A nanobody against the divalent-cation tolerance protein CutA

A tryptophan on a strand of the divalent-cation tolerance protein CutA was the landmark of our site. The surface around it included a phenylalanine, a tyrosine, several glutamates and stretches of helix.

Here is the target: MEYIVIFATTPIEDGKKIAKHLIEGKTAVCVNVIPKVYSIFWWEGKIEECDEALLVIKTEKTRLDEVINSIKDIHPYEVPEIIAVSIIGGNKKYLDWLTESLAL

And here is the starting nanobody: EVQLVESGGGLVQPGGSLRLSCAASGFTIRGNTTIGWVRRAPGKGEELVARIHPFSGTTSYADSVKGRFTISADISKNTAYLQMNSLRVEDTAVYYCAKFRRLMPGGFITVEYWGQGTLVTVSS

This is the structural model for those sequences.
Amino acid sequence: MEYIVIFATTPIEDGKKIAKHLIEGKTAVCVNVIPKVYSIFWWEGKIEECDEALLVIKTEKTRLDEVINSIKDIHPYEVPEIIAVSIIGGNKKYLDWLTESLAL
Amino acid sequence: EVQLVESGGGLVQPGGSLRLSCAASGFTIRGNTTIGWVRRAPGKGEELVARIHPFSGTTSYADSVKGRFTISADISKNTAYLQMNSLRVEDTAVYYCAKFRRLMPGGFITVEYWGQGTLVTVSS
Repeated sequence: MEYIVIFATTPIEDGKKIAKHLIEGKTAVCVNVIPKVYSIFWWEGKIEECDEALLVIKTEKTRLDEVINSIKDIHPYEVPEIIAVSIIGGNKKYLDWLTESLAL
Repeated sequence: EVQLVESGGGLVQPGGSLRLSCAASGFTIRGNTTIGWVRRAPGKGEELVARIHPFSGTTSYADSVKGRFTISADISKNTAYLQMNSLRVEDTAVYYCAKFRRLMPGGFITVEYWGQGTLVTVSS
């Protein structure tokens, strides 16, 4: 089984709610919510800055499209940041738990 | 075709109440739909009155209406509402339902679709 971490940013007030939505929908097993990050980015030729929440979403690679679609269905941005990286390894018991939880 | 149709405006005395409705067609109000109200008073520009993000229940209000106005959405009726209590003469304006968009973080929250407006007059 291949596992991934998905990073997504949200408005601060939506982070926990979106995280719960993903868990309740069984597209992800564990979501950490970092309640405040500083987002610094280029926008229309200028450097912009704002506060956001950051979701750290753990799931199986096969769930990536489901997670993306689930976030897009409720996210207040038209183009939300949703990016994935591979988990190349980890605590076997934790990773086994991810698979078992999605199978229920 | 997207349409936003407002109703519930009219003449009311100071201290009174009105409930505005905004029936949407051509799209479905869903969890990700930011919808709300903008008003235009005589001699003034546009003022964002209230908006709601239905999934999160997150609301935003102009300082001038905070504590007096309440926005809500009923997804089953594809309709947003603005409950206006303790109305004042300065609340007199044309109220427009609006579907908002926000492209990315740091981007503007702008109006994607406007309703035709409903007049609210607060006077003795």

Numbering runs sequentially along each chain, with no antibody scheme, and mutations are always in the binder. Every structure and outcome came from computational prediction, and none was measured.

We began in CDR1 with N32K. The starting design had no reliable placement on the target, so Asn32 had no contacts to read. So, N32K versus the start: the variant was predicted to bind more weakly. It could not be placed either, which left the decline unexplained.

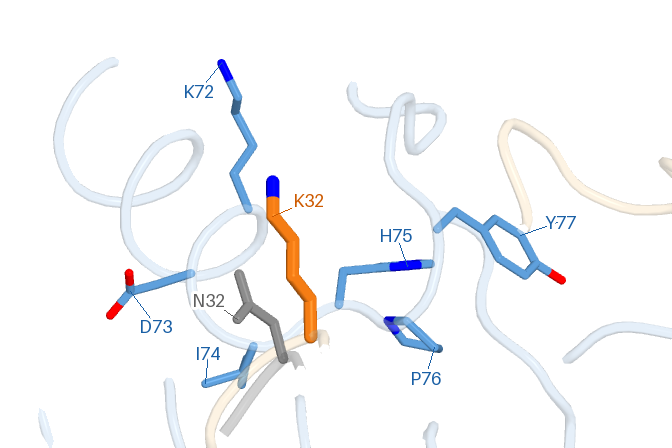
N32K near the target's Lys72, Asp73 and Ile74, with the old side chain gray, the new one orange and target residues blue. Only one of the repeated predictions is pictured each time, with dashes for its possible hydrogen bonds; the text goes by what most predictions agree on, which may be fewer bonds.

Next came P105K in CDR3, where the proline's contacts were likewise unknown. When the binder took on P105K, its predicted engagement was greatly enhanced, and this became the working design. Lys105 formed salt bridges with the target's Glu52 and Glu81, hydrogen-bonded to Thr9, and lay against Phe41 and Tyr77. Lysine probably suited this pocket because its hydrocarbon stem could pass the aromatic rings and deliver a positive charge to the acids.

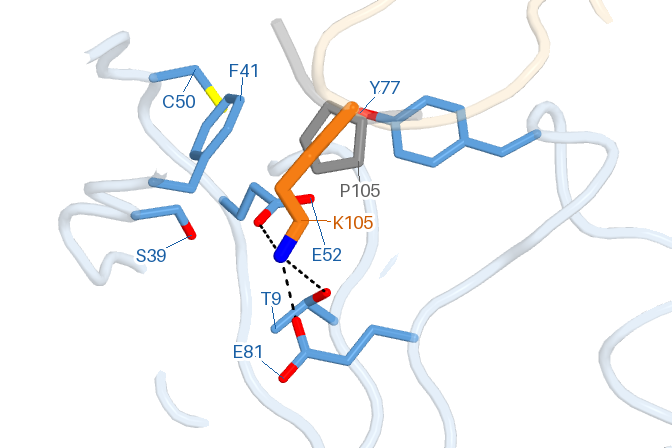
P105K among the target's Thr9, Phe41, Glu52, Tyr77 and Glu81.

One residue earlier, M104V replaced a methionine that rested on the target's Trp43 and Val79. What happened to predicted binding was that it went down. Valine kept Trp43 but lost Val79, suggesting that a short, branched side chain could not span the two.

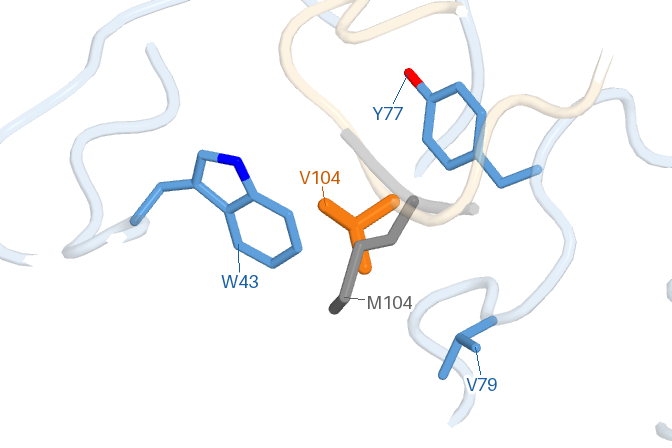
M104V beside the target's Trp43, Tyr77 and Val79.

The next variant paired G31E with K105W. Gly31, in CDR1, only grazed the target's Asp73 and Ile74, while Lys105 occupied the acidic pocket. The prediction classed this mutant as strongly affinity-reducing, and it had no dependable pose. Trading the charge for a bulky ring was a plausible cause, though the new glutamate may have contributed.

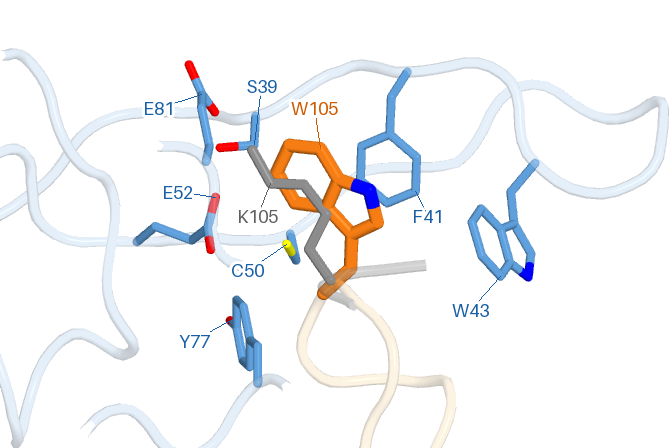
K105W near the target's Phe41, Trp43, Glu52 and Glu81.

Then T58S, at a CDR2 threonine touching the target's Glu13, came with K105P, at the lysine bridging its Glu52 and Glu81. So, this variant versus the working design: it was predicted to bind far more weakly. Ser58 merely brushed the target's Glu13 and Asp14. Pro105 touched the pocket's aromatic rings but made no salt bridges, and the binder's Leu103 lost its backbone hydrogen bond to the target's Glu78. Extra packing elsewhere in CDR3 apparently could not replace those polar contacts.

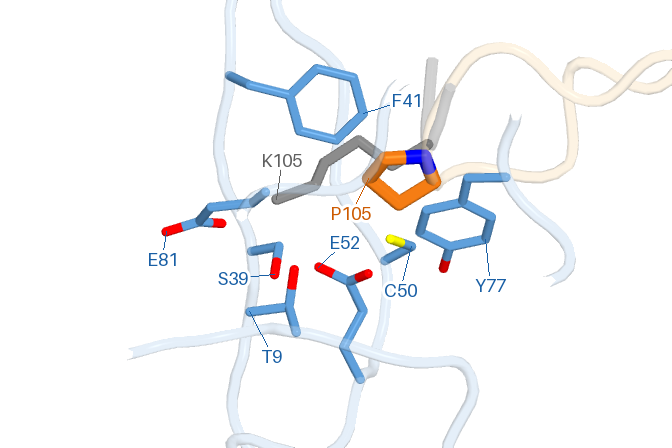
K105P among the target's Phe41, Cys50, Glu52 and Tyr77.

L103F and G106L arrived together in CDR3. Leu103 paired its backbone with the target's Glu78 and Val79 and leaned on that valine, while the Gly106 backbone hydrogen-bonded to the target's Trp43. With both mutations, modelled engagement was impaired. Phe103 kept the pairing and reached Trp43; Leu106 traded its hydrogen bond for contact with the target's Phe41, Trp43 and Glu48. The binder's Thr58 also left the target's Glu13. The added bulk may have shifted the fit, but neither mutation was tested alone.

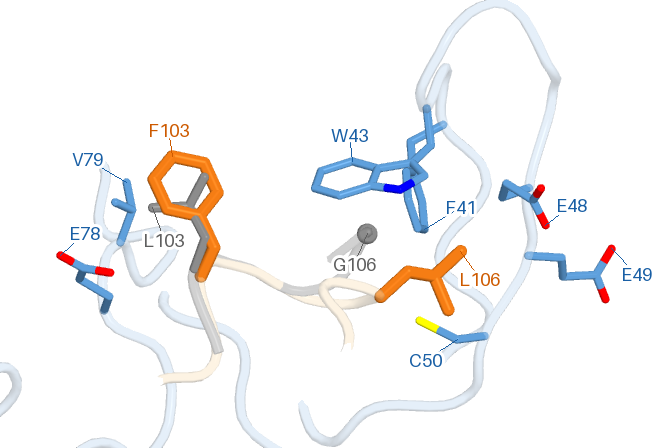
L103F and G106L with the target's Phe41, Trp43, Glu48 and Val79.

K105N put a neutral amide in place of the amine that met the target's Thr9, Glu52 and Glu81. Predicted binding went down. Asn105 still touched the aromatic rings and hydrogen-bonded to Glu52, but the salt bridges and the Thr9 bond were gone. Polarity alone seemed insufficient without charge and reach.

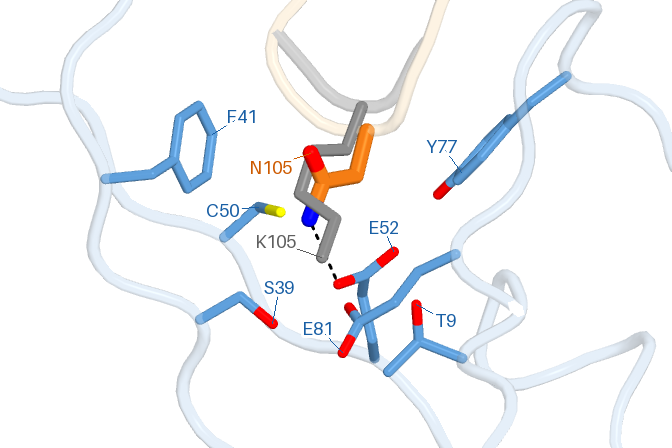
K105N among the target's Thr9, Glu52, Tyr77 and Glu81.

G107D changed a CDR3 glycine that just skimmed the target's Trp43. This mutant was computed to be roughly affinity-neutral and was not kept. Asp107 found no lasting partner. Elsewhere, gains such as a hydrogen bond from Thr58 to the target's Asp14 may have offset a lost backbone bond from Asn32 to the target's Asp73.

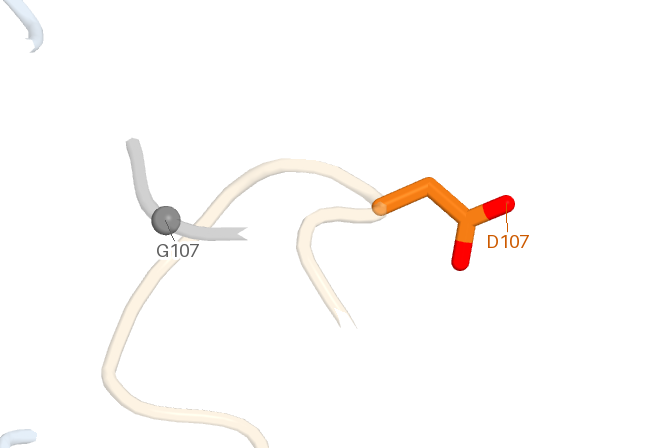
G107D, with the old binder laid onto the new pose and no target residue close enough to draw.

T34I and K105R changed a CDR1 threonine with no regular contact and the lysine in the acidic pocket. So, the pair versus the working design: the variant was predicted to bind tighter, and both mutations were carried forward. Ile34 settled against the target's Pro76. Arg105 kept the lysine's polar contacts and added packing against the target's Cys50 and Glu81. Either gain could have accounted for the improvement.

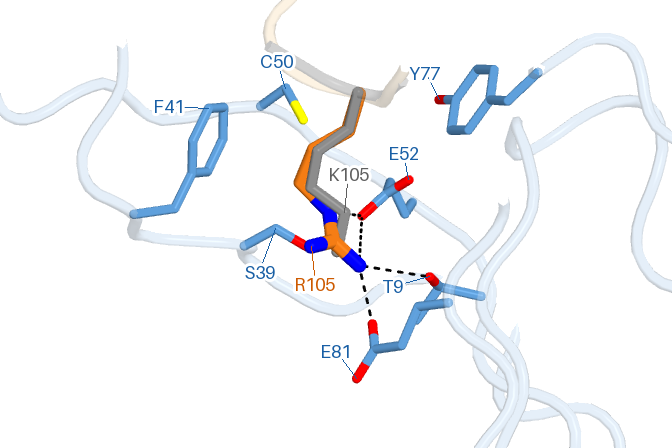
K105R among the target's Phe41, Cys50, Glu52 and Glu81.

On that background came M104V with R105K, altering the methionine across the target's Trp43 and Val79 and the arginine in the pocket. When the binder took these on, its expected engagement was impaired. Val104 again missed Val79, Lys105 kept the salt bridges without bonding to the target's Thr9, and the binder's Gly106 lost its bond to Trp43. Valine's earlier showing made it the likelier cause.

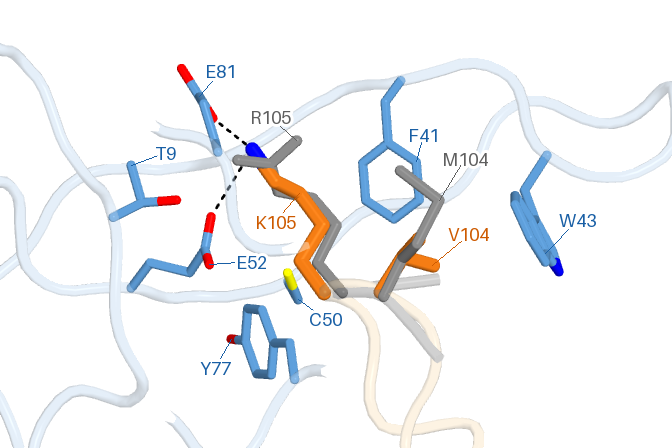
R105K and M104V with the target's Thr9, Trp43, Glu52 and Glu81.

The following variant combined L103V, M104V and R105K, covering the backbone pairing with the target's Glu78 and Val79, the methionine contact and the pocket. What happened to predicted binding was that it fell sharply. The pairing and salt bridges survived, and both valines touched the target's Trp43, but Val104 lacked Val79 and Gly106 lost its hydrogen bond. Adjacent branched residues may have strained the loop, though the contacts did not explain the size of the fall.

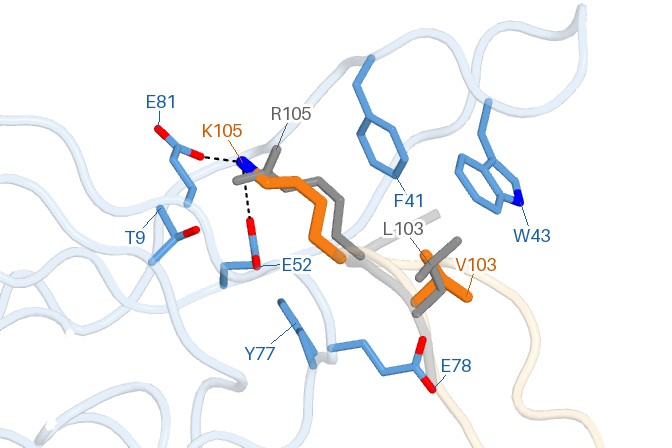
R105K and L103V with the target's Trp43, Glu52, Glu78 and Glu81.

L103V was then tried alone, at a leucine now holding the target's Glu78 and Val79 only through its backbone. The prediction classed it as about affinity-neutral, and the working design stood. Val103 made the same bonds, so the side chain seemed to matter little here.

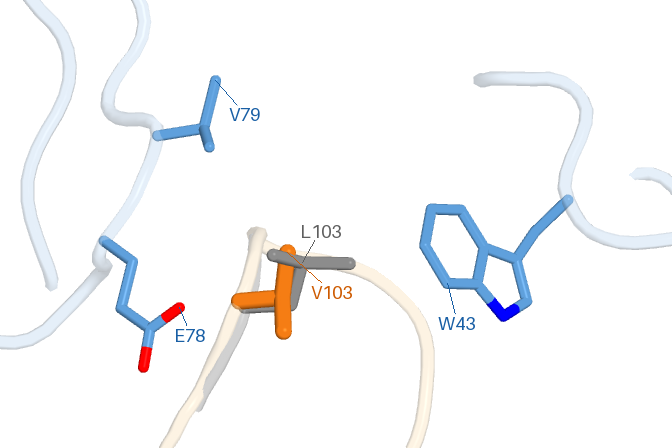
L103V beside the target's Trp43, Glu78 and Val79.

G57E, at a CDR2 glycine without a steady partner, was joined by L103V and M104V, at the backbone pairing and the methionine spanning the target's Trp43 and Val79. Set against the working design, the variant was predicted to bind more weakly. Glu57 engaged nothing consistently and Val103 kept the pairing, while Val104 lost Val79 and Gly106 its hydrogen bond. Suspicion again fell on removing the methionine.

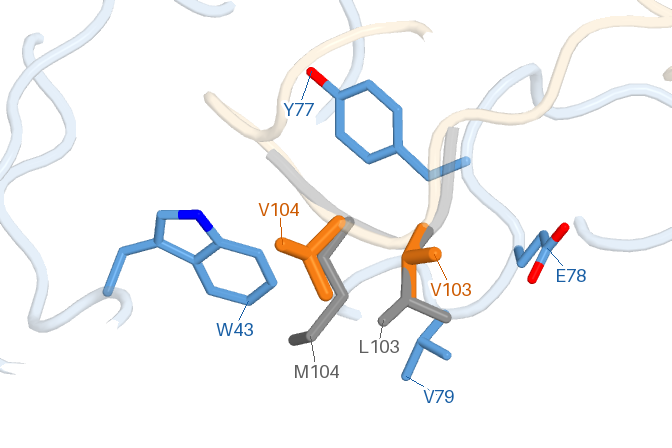
L103V and M104V beside the target's Trp43, Glu78 and Val79.

G106K gave a side chain to the glycine whose backbone bonded to the target's Trp43. With this mutation, modelled engagement was severely impaired. Yet Lys106 lay against the target's Phe41 and Trp43 and formed a salt bridge with its Glu48, although the backbone bond was gone. Glycine allows backbone angles that other residues resist, so both lysine and the earlier leucine may have distorted the loop.

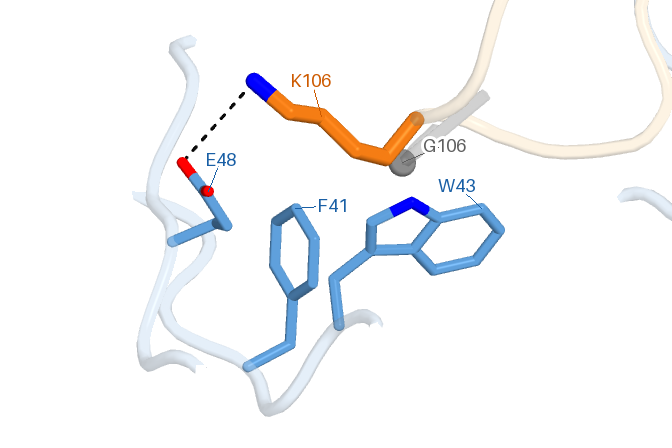
G106K beside the target's Phe41, Trp43 and Glu48.

Next were R30K, M104V and R105K. Arg30, in CDR1, lightly touched the target's Asp73, Met104 spanned its Trp43 and Val79, and Arg105 filled the pocket. Predicted binding went down. Lys30 had no stable contact, and the CDR3 losses matched those of M104V with R105K, so the CDR1 mutation was not needed to explain the result.

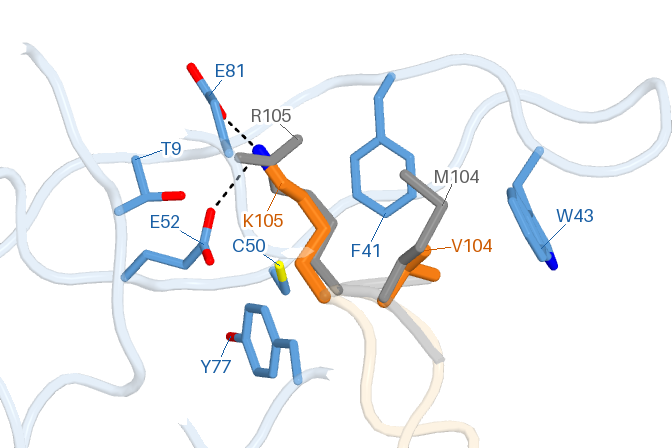
R105K and M104V with the target's Phe41, Trp43, Glu52 and Glu81.

L103V with R105K changed the backbone-paired leucine and the pocket arginine on either side of Met104. This mutant was computed to be roughly affinity-neutral and was not adopted. Val103 kept the pairing, and Lys105 held the target's Thr9, Glu52 and Glu81, so either positive residue seemed to serve. Gly106 lost its bond to the target's Trp43 at no evident cost, suggesting that the glycine mattered more for loop shape.

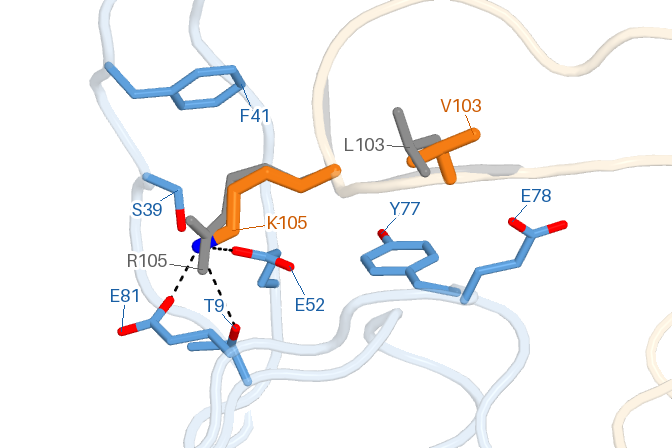
R105K and L103V with the target's Thr9, Glu52, Glu78 and Glu81.

Then P54V, at a CDR2 proline with no persistent target contact, accompanied L103V and R105K at the backbone pairing and the pocket. So, this variant versus the working design: it was predicted to bind tighter, and all three mutations were kept. The CDR3 contacts matched the previous variant's, which pointed to P54V as the difference. Val54 had no steady contact either, so any explanation, such as a freer CDR2 backbone, remained conjecture.

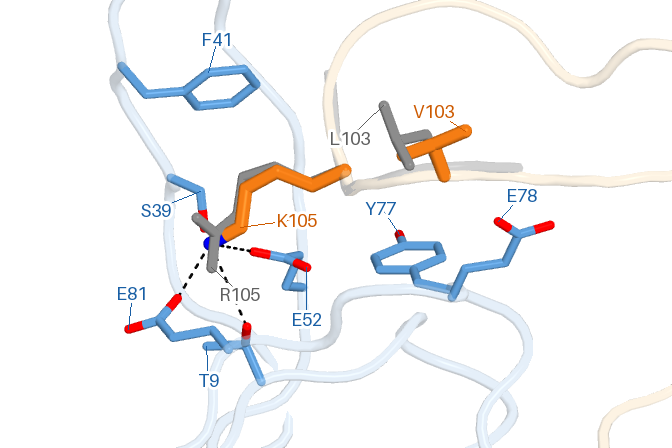
R105K and L103V with the target's Phe41, Glu52, Tyr77 and Glu78.

N32Y was paired with K105N. Asn32 hydrogen-bonded to the backbone of the target's Lys72 and Asp73 and nestled against Asp73 and Ile74, while Lys105 bridged the pocket's glutamates. When the binder took on both, its predicted engagement was impaired. Tyr32 lost the Lys72 bond, Asn105 exchanged the salt bridges for a hydrogen bond to the target's Glu52, and Met104 slipped off the target's Val79. K105N had already hurt alone, so the tyrosine's share was unclear.

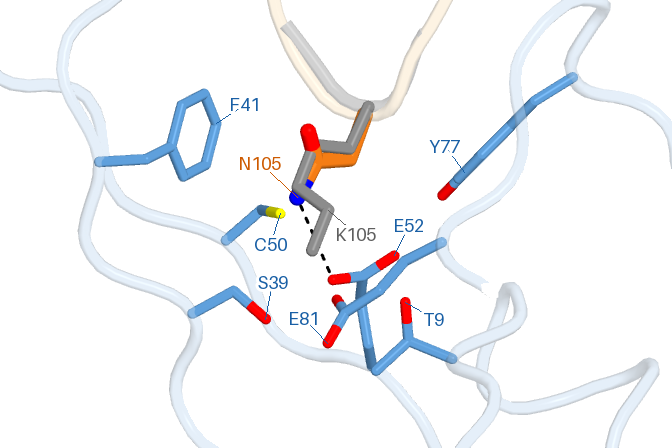
K105N among the target's Phe41, Cys50, Glu52 and Tyr77.

The best design overall carried T34I, P54V, L103V and P105K. It was predicted to bind far better than the start, with a confidently modelled interface.

Here is its sequence: EVQLVESGGGLVQPGGSLRLSCAASGFTIRGNTIIGWVRRAPGKGEELVARIHVFSGTTSYADSVKGRFTISADISKNTAYLQMNSLRVEDTAVYYCAKFRRVMKGGFITVEYWGQGTLVTVSS

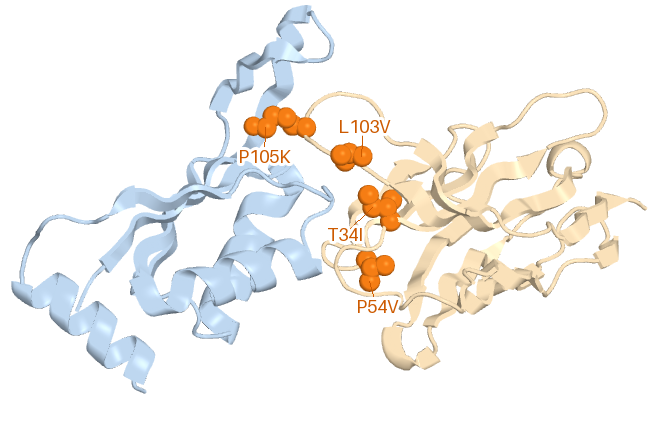
The whole final complex, with the target pale blue, the binder pale orange and side chains that differ from the start as orange spheres.

What, then, did this target want? Above all, the predictions favored a long, positive side chain at binder position 105, lysine or arginine, reaching past the target's Phe41 and Tyr77 to Glu52 and Glu81. Beside it they favored methionine at 104, spanning the target's Trp43 and Val79, and glycine at 106. Position 103 worked through its backbone and accepted leucine or valine while Met104 remained. Valine at 54 appeared to help indirectly, and isoleucine at 34, against the target's Pro76, may have helped too.

Other binder residues completed the modelled interface: Asn32 gripped the target's backbone, Phe55 lay against its Lys17, Ile18, His21 and Ile74, and Arg101 formed a salt bridge with its Glu78, though Phe55 and Arg101 were never varied. The predictions argued against an uncharged residue at 105, a short, branched one at 104, and a large side chain at 106, even one that made attractive new contacts.